The target is a bacterial RidA family protein: MKEIIDTNQAAKPGGHFSQGIKINNRVYVAGQPPVDPKTGKIPETIEEQTRIALINIKHVLEAAGAKLEDVVKINTYLTNVDDFKRYDKVYQEFFTDNLPVRTTIGCSLKGIPLEIDAIAEL

The starting antibody Fv, with each chain numbered sequentially: VH: EVTLKESGPALVKPTQTLTLTCTFSGFSLANDGARPGWIRQPPGKALEWLANILPIDNKVYNPSLKNRLTISKDTSKNQVVLTMTNMDPVDTATYYCARLGDKGFGVWGQGTMVTVSS VL: DIQMTQSPSSLSASVGDRVTITCLASEDIYKYLAWYQQKPGKAPKLLIYAASSLQSGVPSRFSGSGSGTDYTLTISSLQPEDFATYYCQQDINLTLTFGGGTKVEIK

In silico complex, binder last:
């Protein structure tokens, strides 16, 4: 059974897509921008941007009954690949054991400096 | 104004377990920006980092001490607790609670002196 | 672990002197370096972050520079309140390390 996940504790979809989908024991989390859902603002530093994006992912997962420890795959999209070290320093704070697989690329993003999506297995 | 205050015993006997508490005022430990930690300084010697709590209650320890250290937080009391086992006279130091930000340790407690002696 | 070697361990200087303190990391830390000032009986105070950025409220006579493994704190004109011990600290990874400290004493 496909379940649509929608929480006000994470960034609203900026287009025609679901914030999250749960099907059986798998959760797909749409790319989360570094937008604080309470203020609508993007922090200035890549460090805070990474925290907000990962916290947004955490909240979508929680709305689906999952946790960050259930994440098996992370994709990260950076508008500036020179930010990789600063991004990765923060990333390590969230993923310490049973590390998900990860791909990080540099790419153009519309109006945001960073985006992170995730797949979790319950 | 954010303040941190360490509390705990001033004197500990060798082999005993030290428990230190840091109380935050003016800032909630439930905020995702808080990364509380502990640093110590033996008299006349350099600063030594001990441990931090990270987002989502992940934890990191000084590798040379990690089998002796436990850090935890209690967000309902707005406190951080450090436990250090098997104390030895070489562990005599001032113990500081501090808050780690992206810029480094920007907020520190006054420190508490712990003497390890028979 | 990333080791931080700080030199000199102490120095004597006069008010108005230019003071330079160095910090050597055992591997590239990509400018993830902070400098702290500590006066006797007080907690350390953050001066410089990201190798060269001045913390709010810190006088402009303090400056940081460096990259890779080699970093420098400079006080352009030493003031009476600057006599203290200075520590560098890397934060590139989760396990943090401080330098051994540099005591700046009045001559």
């Amino acid at each position: 059974m496909k379940e649509i996940i929608d929480t006000n504790q994470a960034a609203k979809p900026g287009g025609h897509f679901s914030q999250g989908i749960k099907i059986n024991n798998r959760v797909y989390v749409a790319g989360q921008p570094p937008v604080d859902p309470k203020t609508g603002k993007i922090p200035e530093t890549i460090e805070e941007q990474t925290r907000i994006a990962l916290i947004n992912i955490k909240h979508v997962l929680e709305a689906a009954g999952a946790k960050l420890e259930d994440v098996v795959k992370i994709n990260t999209y950076l508008t500036n690949v020179d930010d990789f070290k600063r991004y990765d320093k923060v990333y390590q704070e969230f993923f310490t054991d049973n590390l998900p697989v990860r791909t990080t690329i540099g790419c153009s993003l519309k109006g945001i400096p960073l985006e992170i999506d995730a797949i979790a297995e319950l | 104004e954010v303040t941190l205050k360490e509390s705990g015993p001033a004197l500990v006997k060798p082999t005993q377990t030290l428990t230190l508490t840091c109380t935050f005022s003016g800032f909630s430990l439930a905020n995702d920006g808080a990364r509380p930690g502990w640093i110590r300084q033996p008299p006349g010697k350099a600063l030594e980092w001990l441990a931090n709590i990270l987002p989502i209650d992940n934890k990191v320890y000084n590798p040379s001490l990690k089998n002796r250290l436990t850090i935890s937080k209690d967000t309902s009391k707005n406190q951080v607790v450090l436990t250090m086992t098997n104390m030895d006279p070489v562990d005599t130091a001032t113990y500081y609670c501090a808050r780690l930000g992206d810029k480094g340790f920007g907020v520190w407690g006054q420190g508490t002196m712990v003497t390890v002696s028979s | 672990d990333i080791q931080m070697t700080q030199s000199p361990s102490s120095l004597s200087a006069s008010v108005g002197d230019r003071v330079t303190i160095t910090c050597l990391a055992s591997e590239d830390i990509y400018k993830y370096l902070a400098w702290y000032q500590q006066k006797p009986g007080k907690a350390p105070k953050l001066l410089i972050y990201a190798a060269s950025s001045l913390q709010s409220g810190v006088p402009s006579r303090f400056s940081g520079s460096g990259s890779g493994t080699d970093y420098t704190l400079t006080i352009s004109s030493l003031q009476p309140e600057d006599f203290a011990t200075y520590y560098c600290q890397q934060d590139i990874n989760l396990t943090l390390t401080f330098g051994g400290g540099t005591k700046v004493e009045i001559k």

All structures and outcomes here are computed, so the rankings reflect predicted interface scores and not measured affinities.

## Candidate 1

We begin with heavy Ile56→Phe + light Leu94→Asp, which is far inferior to the starting design by the score. Heavy Ile56, in CDR-H2, nestles against the target's Lys58, Leu68 and Phe94, while light Leu94, in CDR-L3, lies against target Gln92 and Glu93. The mutant has no reliable pose, so we can only infer the cause: a ring may crowd the first site, or aspartate may repel Glu93 at the second.

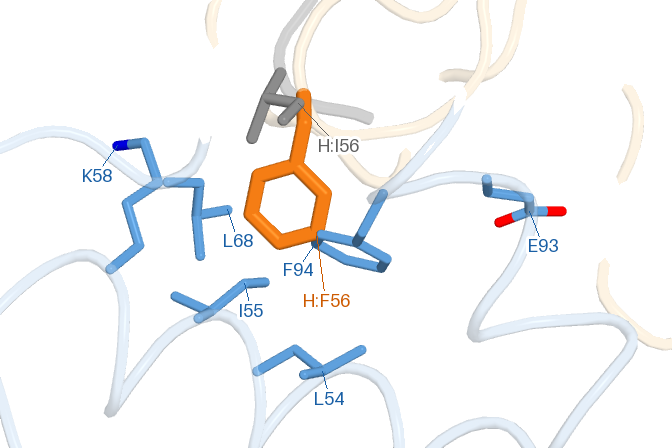
Heavy Ile56→Phe overlaid on the starting pose near target Lys58, Leu68 and Phe94, with the old side chain gray, the new one orange and target residues blue. Dashes in these pictures mark polar contacts in a single prediction; only those that persist from model to model count as bonds in the text.

## Candidate 2

Next comes heavy Ile56→Tyr + heavy Asp102→Asn, and the score rates it far inferior to the start. Heavy Asp102, in CDR-H3, forms a salt bridge with target Arg51, although it also sits near the like charge of target Glu48. Asparagine removes the charge behind both effects, while tyrosine adds bulk at heavy 56. The new pose is uncertain, and either mutation could be responsible.

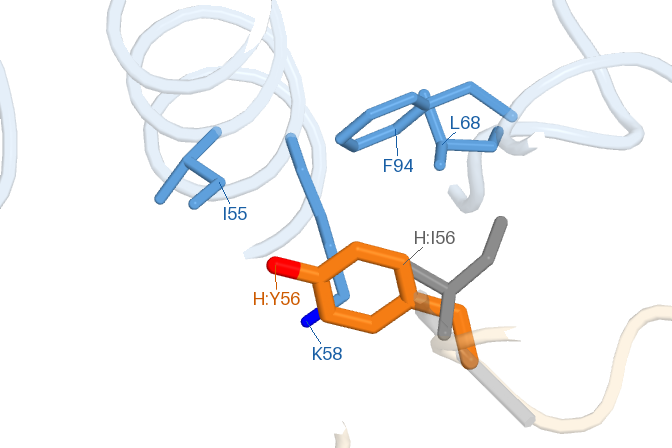
Heavy Ile56→Tyr beside target Ile55, Lys58, Leu68 and Phe94.

## Candidate 3

Heavy Ile56→Gly + light Asp91→Asn is also far inferior by the score. Glycine removes the side chain that covers target Leu68 and Phe94, and may loosen the loop. Light Asp91, in CDR-L3, rests against target Lys89 and makes a backbone hydrogen bond to it. Asparagine could keep that bond but loses the complementary charge. Without a dependable model, we cannot see which contacts survive.

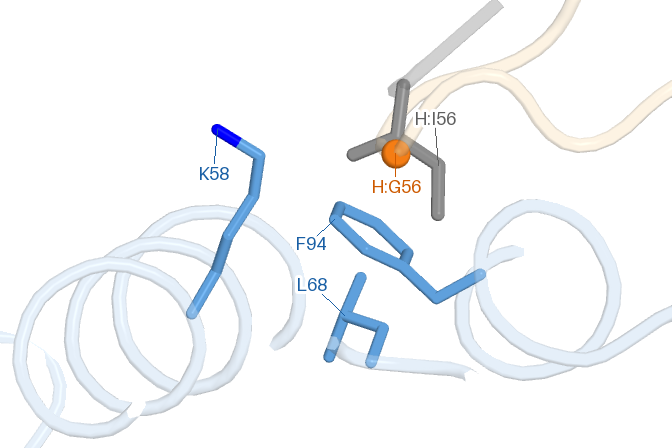
Heavy Ile56→Gly with target Lys58, Leu68 and Phe94.

## Candidate 4

Now take heavy Ile56→Tyr + light Asp91→Asn. By the score it is far inferior to the start, and its placement on the target is unresolved. Tyrosine may fit poorly in isoleucine's hydrophobic site, and asparagine may attract target Lys89 less. We have seen both mutations before, but only in pairs, so their costs remain entangled.

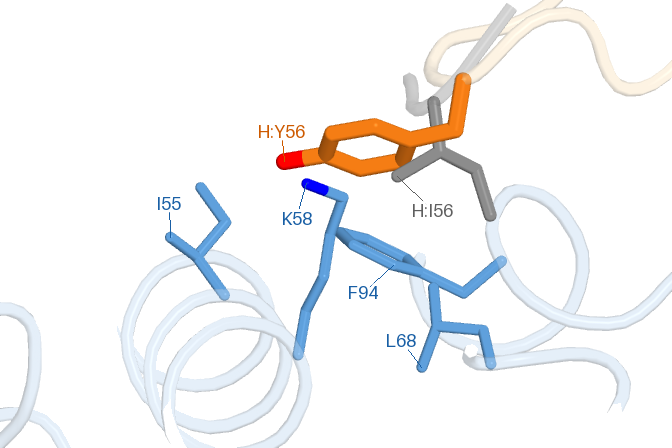
Heavy Ile56→Tyr among target Ile55, Lys58, Leu68 and Phe94.

## Candidate 5

With light Tyr30→Lys + light Leu94→Asp, we again get a design far inferior by the score. Light Tyr30, in CDR-L1, leans on target Lys85, and aromatic rings suit lysine's long hydrocarbon stem. No convincing pose emerges, but the old geometry suggests two possible repulsions: the new lysine beside target Lys85, and the new aspartate beside target Glu93.

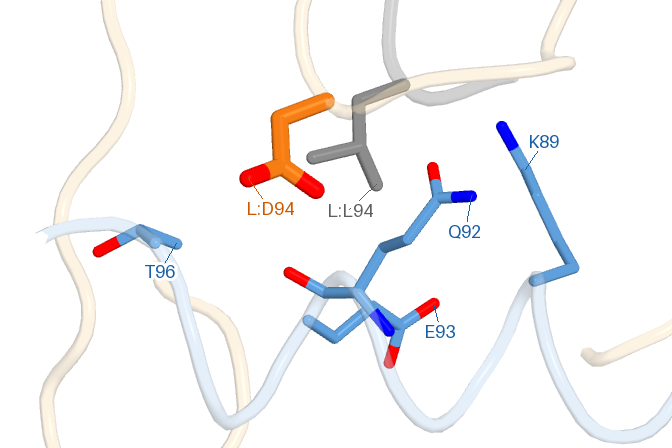
Light Leu94→Asp near target Lys89, Gln92, Glu93 and Thr96.

## Candidate 6

Light Leu94→Gly, on its own, proves far inferior to the start by the score. Here we can assign the loss to one position, even though the pose is unreliable. Glycine adds neither charge nor bulk, which suggests that leucine's fit against target Gln92 and Glu93, or its influence on loop shape, matters in itself.

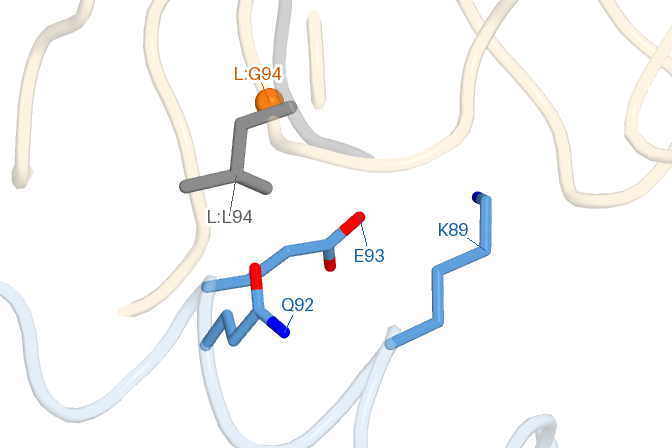
Light Leu94→Gly beside target Lys89, Gln92 and Glu93.

## Candidate 7

For heavy Leu54→Arg + light Leu94→Tyr, the result is far inferior by the score. Both leucines, in CDR-H2 and CDR-L3 respectively, touch target Glu93. You might expect arginine to pair with that glutamate, but the prediction offers no trustworthy arrangement. Both replacements are larger, so perhaps one or both disrupt the fit that leucine provides.

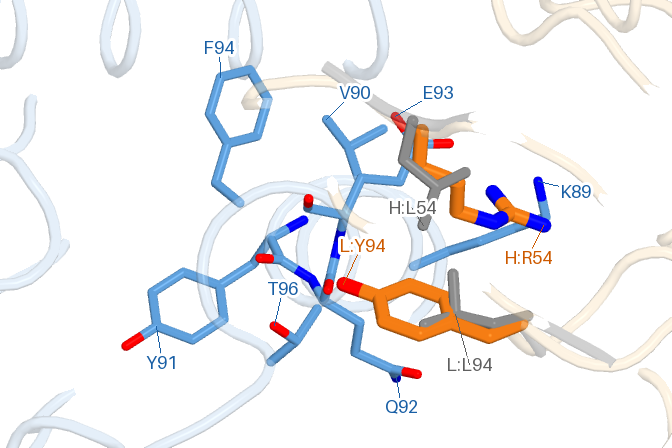
Heavy Leu54→Arg + light Leu94→Tyr overlaid on the starting pose, around target Lys89, Gln92, Glu93 and Phe94.

## Candidate 8

Heavy Ile56→Asn + light Tyr32→Leu comes out inferior by the score, so the start remains the running best. Light Tyr32, in CDR-L1, contacts target Arg86 and Lys89 and hydrogen bonds to the Arg86 backbone. Leucine lacks both its ring and its hydroxyl, while asparagine puts a polar amide at the largely hydrophobic heavy 56 site. Either could hurt, and the pose is too uncertain to decide.

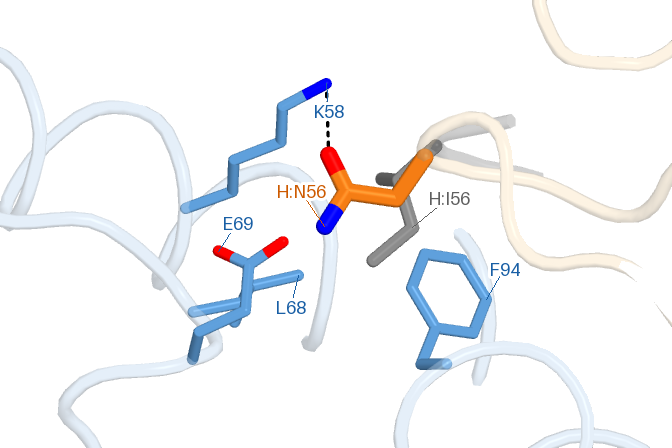
Heavy Ile56→Asn with target Lys58, Leu68, Glu69 and Phe94.

## Candidate 9

Next is heavy Asp32→Glu + light Ile92→Gln, which is superior to the start by the score. Heavy Asp32, in CDR-H1, simply rests on target Ile55. Glutamate, one carbon longer, keeps that contact and adds a salt bridge to target Lys58 and a hydrogen bond to target His59.

In CDR-L3, light Ile92 only grazes target Lys89, and glutamine just brushes that residue and Lys85. Light Tyr32 also loses its packing against target Arg86. Glutamate's reach is a plausible explanation, though the pair does not isolate it. Both mutations enter the running best.

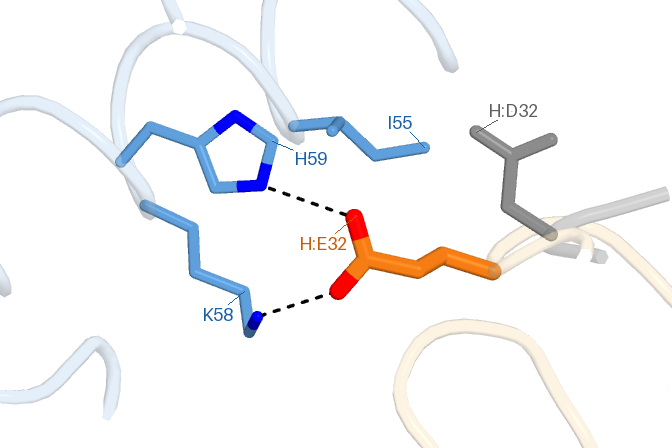
Heavy Asp32→Glu beside target Ile55, Lys58 and His59.

## Candidate 10

Adding heavy Gly33→Leu gives a design superior to the running best by the score. This CDR-H1 glycine hardly reaches target Ile55, whereas leucine settles against both Arg51 and Ile55, a turn apart on a target helix. Some packing disappears elsewhere: heavy Arg35 and Leu54 against target Glu93, and light Tyr32 against target Lys85. Covering the helix apparently outweighs those losses, and we carry leucine forward.

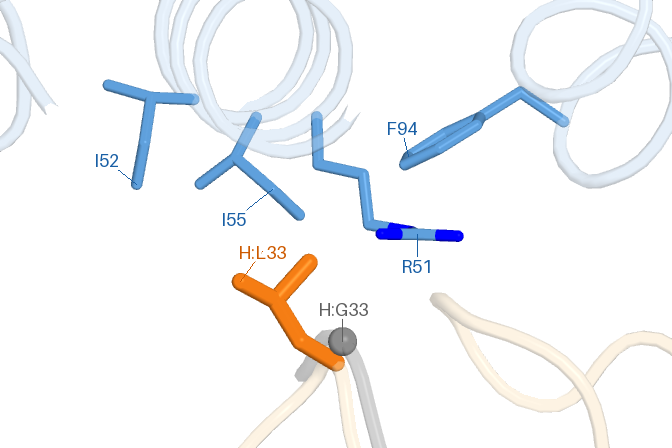
Heavy Gly33→Leu with target Arg51, Ile52, Ile55 and Phe94.

## Candidate 11

Now consider heavy Gly101→Thr + light Gln92→Ala. The score ranks it superior, and it becomes the running best. Neither glycine nor threonine at heavy 101, in CDR-H3, contacts the target consistently, and light Ala92 keeps only a glancing touch on target Lys89.

Elsewhere, heavy Leu54 regains its packing with target Glu93, but like charges also draw close: heavy Glu32 to target Glu62, and heavy Arg35 to target Lys89. These contacts do not readily explain the gain.

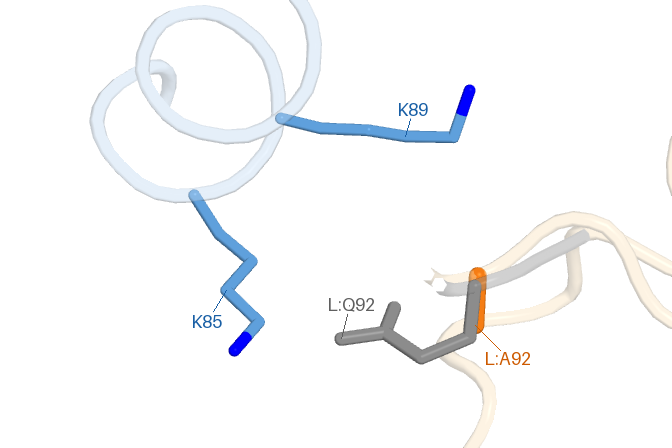
Light Gln92→Ala near target Lys85 and Lys89.

## Candidate 12

Heavy Leu33→Phe + light Tyr32→Phe is inferior to the running best by the score. Heavy Phe33 keeps leucine's contacts and adds target Ile52, but neighboring heavy Glu32 loses its hydrogen bond to target His59. Light Tyr32, which by now hydrogen bonds to target Glu47, loses that bond with its hydroxyl, and the ring lies against target Lys85, Arg86 and Lys89.

The two like-charge approaches we just saw disappear, while another appears between heavy Asp102 and target Glu93. Extra packing seems not to repay the lost hydrogen bonds, although we cannot separate the two mutations.

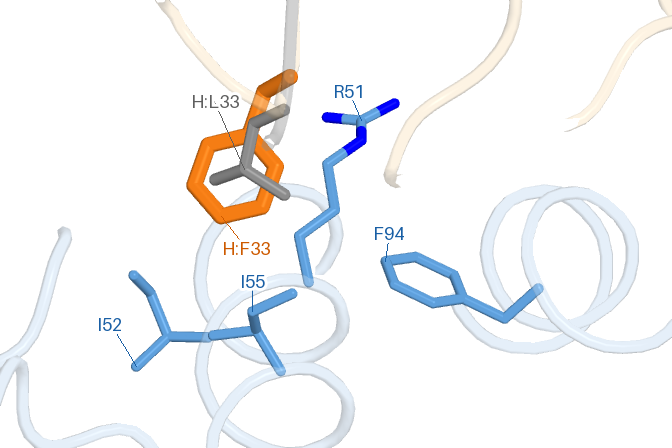
Heavy Leu33→Phe beside target Arg51, Ile52, Ile55 and Phe94.

## Candidate 13

With heavy Leu33→Tyr + heavy Asn58→Gly, the design is far inferior to the running best by the score. Tyrosine still covers target Arg51 and Ile55. Heavy Asn58, in CDR-H2, hydrogen bonds to the backbone of target Glu93 and Phe94 and touches Thr96, where a helix gives way to a loop. An amide suits such backbone groups, and glycine keeps none of these contacts. Heavy Leu54 also slips off target Glu93. Losing asparagine looks the likelier cause, but tyrosine may contribute.

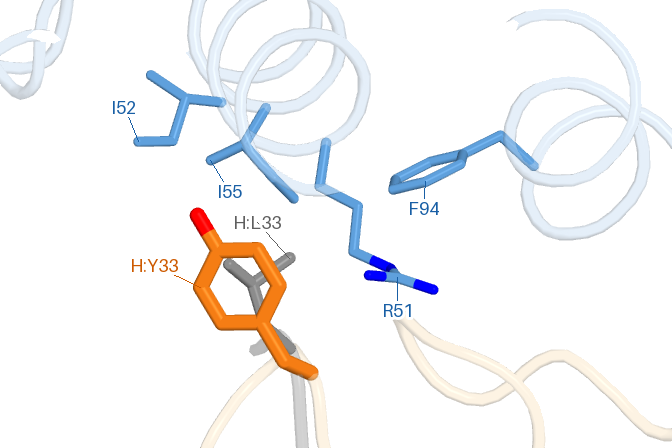
Heavy Leu33→Tyr among target Arg51, Ile52, Ile55 and Phe94.

## Candidate 14

Heavy Leu33→Pro + light Ala92→Asp ranks far inferior to the running best by the score. Proline keeps contact with target Arg51 but loses Ile55, and heavy Glu32 loses its bonds to target Lys58 and His59. Proline's constrained backbone may be reshaping CDR-H1. Light Asp92 gains a salt bridge to target Lys85, but that does not rescue the pair.

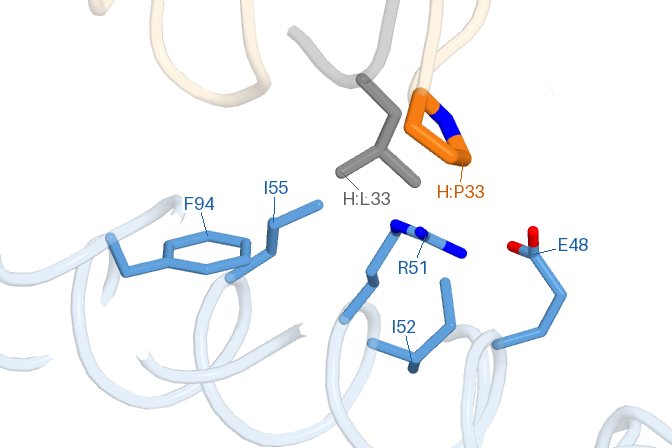
Heavy Leu33→Pro near target Glu48, Arg51, Ile52 and Ile55.

## What the predictions favor

The best design overall is candidate 11, far superior to the start by the score. It carries heavy Asp32→Glu + heavy Gly33→Leu + heavy Gly101→Thr + light Ile92→Ala.

Here is its sequence: VH: EVTLKESGPALVKPTQTLTLTCTFSGFSLANELARPGWIRQPPGKALEWLANILPIDNKVYNPSLKNRLTISKDTSKNQVVLTMTNMDPVDTATYYCARLTDKGFGVWGQGTMVTVSS VL: DIQMTQSPSSLSASVGDRVTITCLASEDIYKYLAWYQQKPGKAPKLLIYAASSLQSGVPSRFSGSGSGTDYTLTISSLQPEDFATYYCQQDANLTLTFGGGTKVEIK

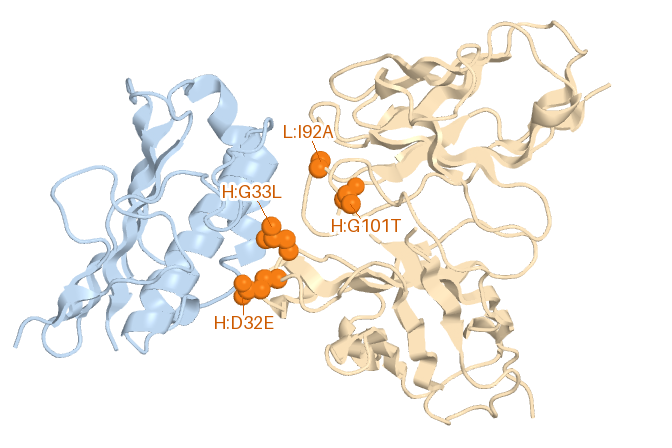
The final complex, with the target pale blue, the binder pale orange and side chains that differ from the start as orange spheres.

Its confidently modelled interface covers a charged, mostly helical surface with a hydrophobic patch. On the heavy chain, the predictions favor a long acidic side chain at 32 to reach target Lys58 and His59, and aliphatic ones at 33 and 56 to cover target Ile55 and Phe94. Heavy Leu54 and Pro55 add packing, and the amide of heavy Asn58 bonds to the target's backbone. Heavy Arg35 and Asp102 supply opposite charges for target Glu93 and Arg51.

On the light chain, they favor leucine at 94 against target Gln92 and Glu93, an acid at 91 for target Lys89, and tyrosines at 30 and 32 against the target's lysines, the latter also bonding to target Glu47.

Only heavy 33 and light 94 are tested alone, so the other preferences are more tentative. The predictions argue against glycine, aspartate or a ring at light 94, against aromatic, polar or absent side chains at heavy 56, and against proline at heavy 33. They also disfavor giving up established hydrogen bonds and salt bridges, even when a new contact appears in exchange.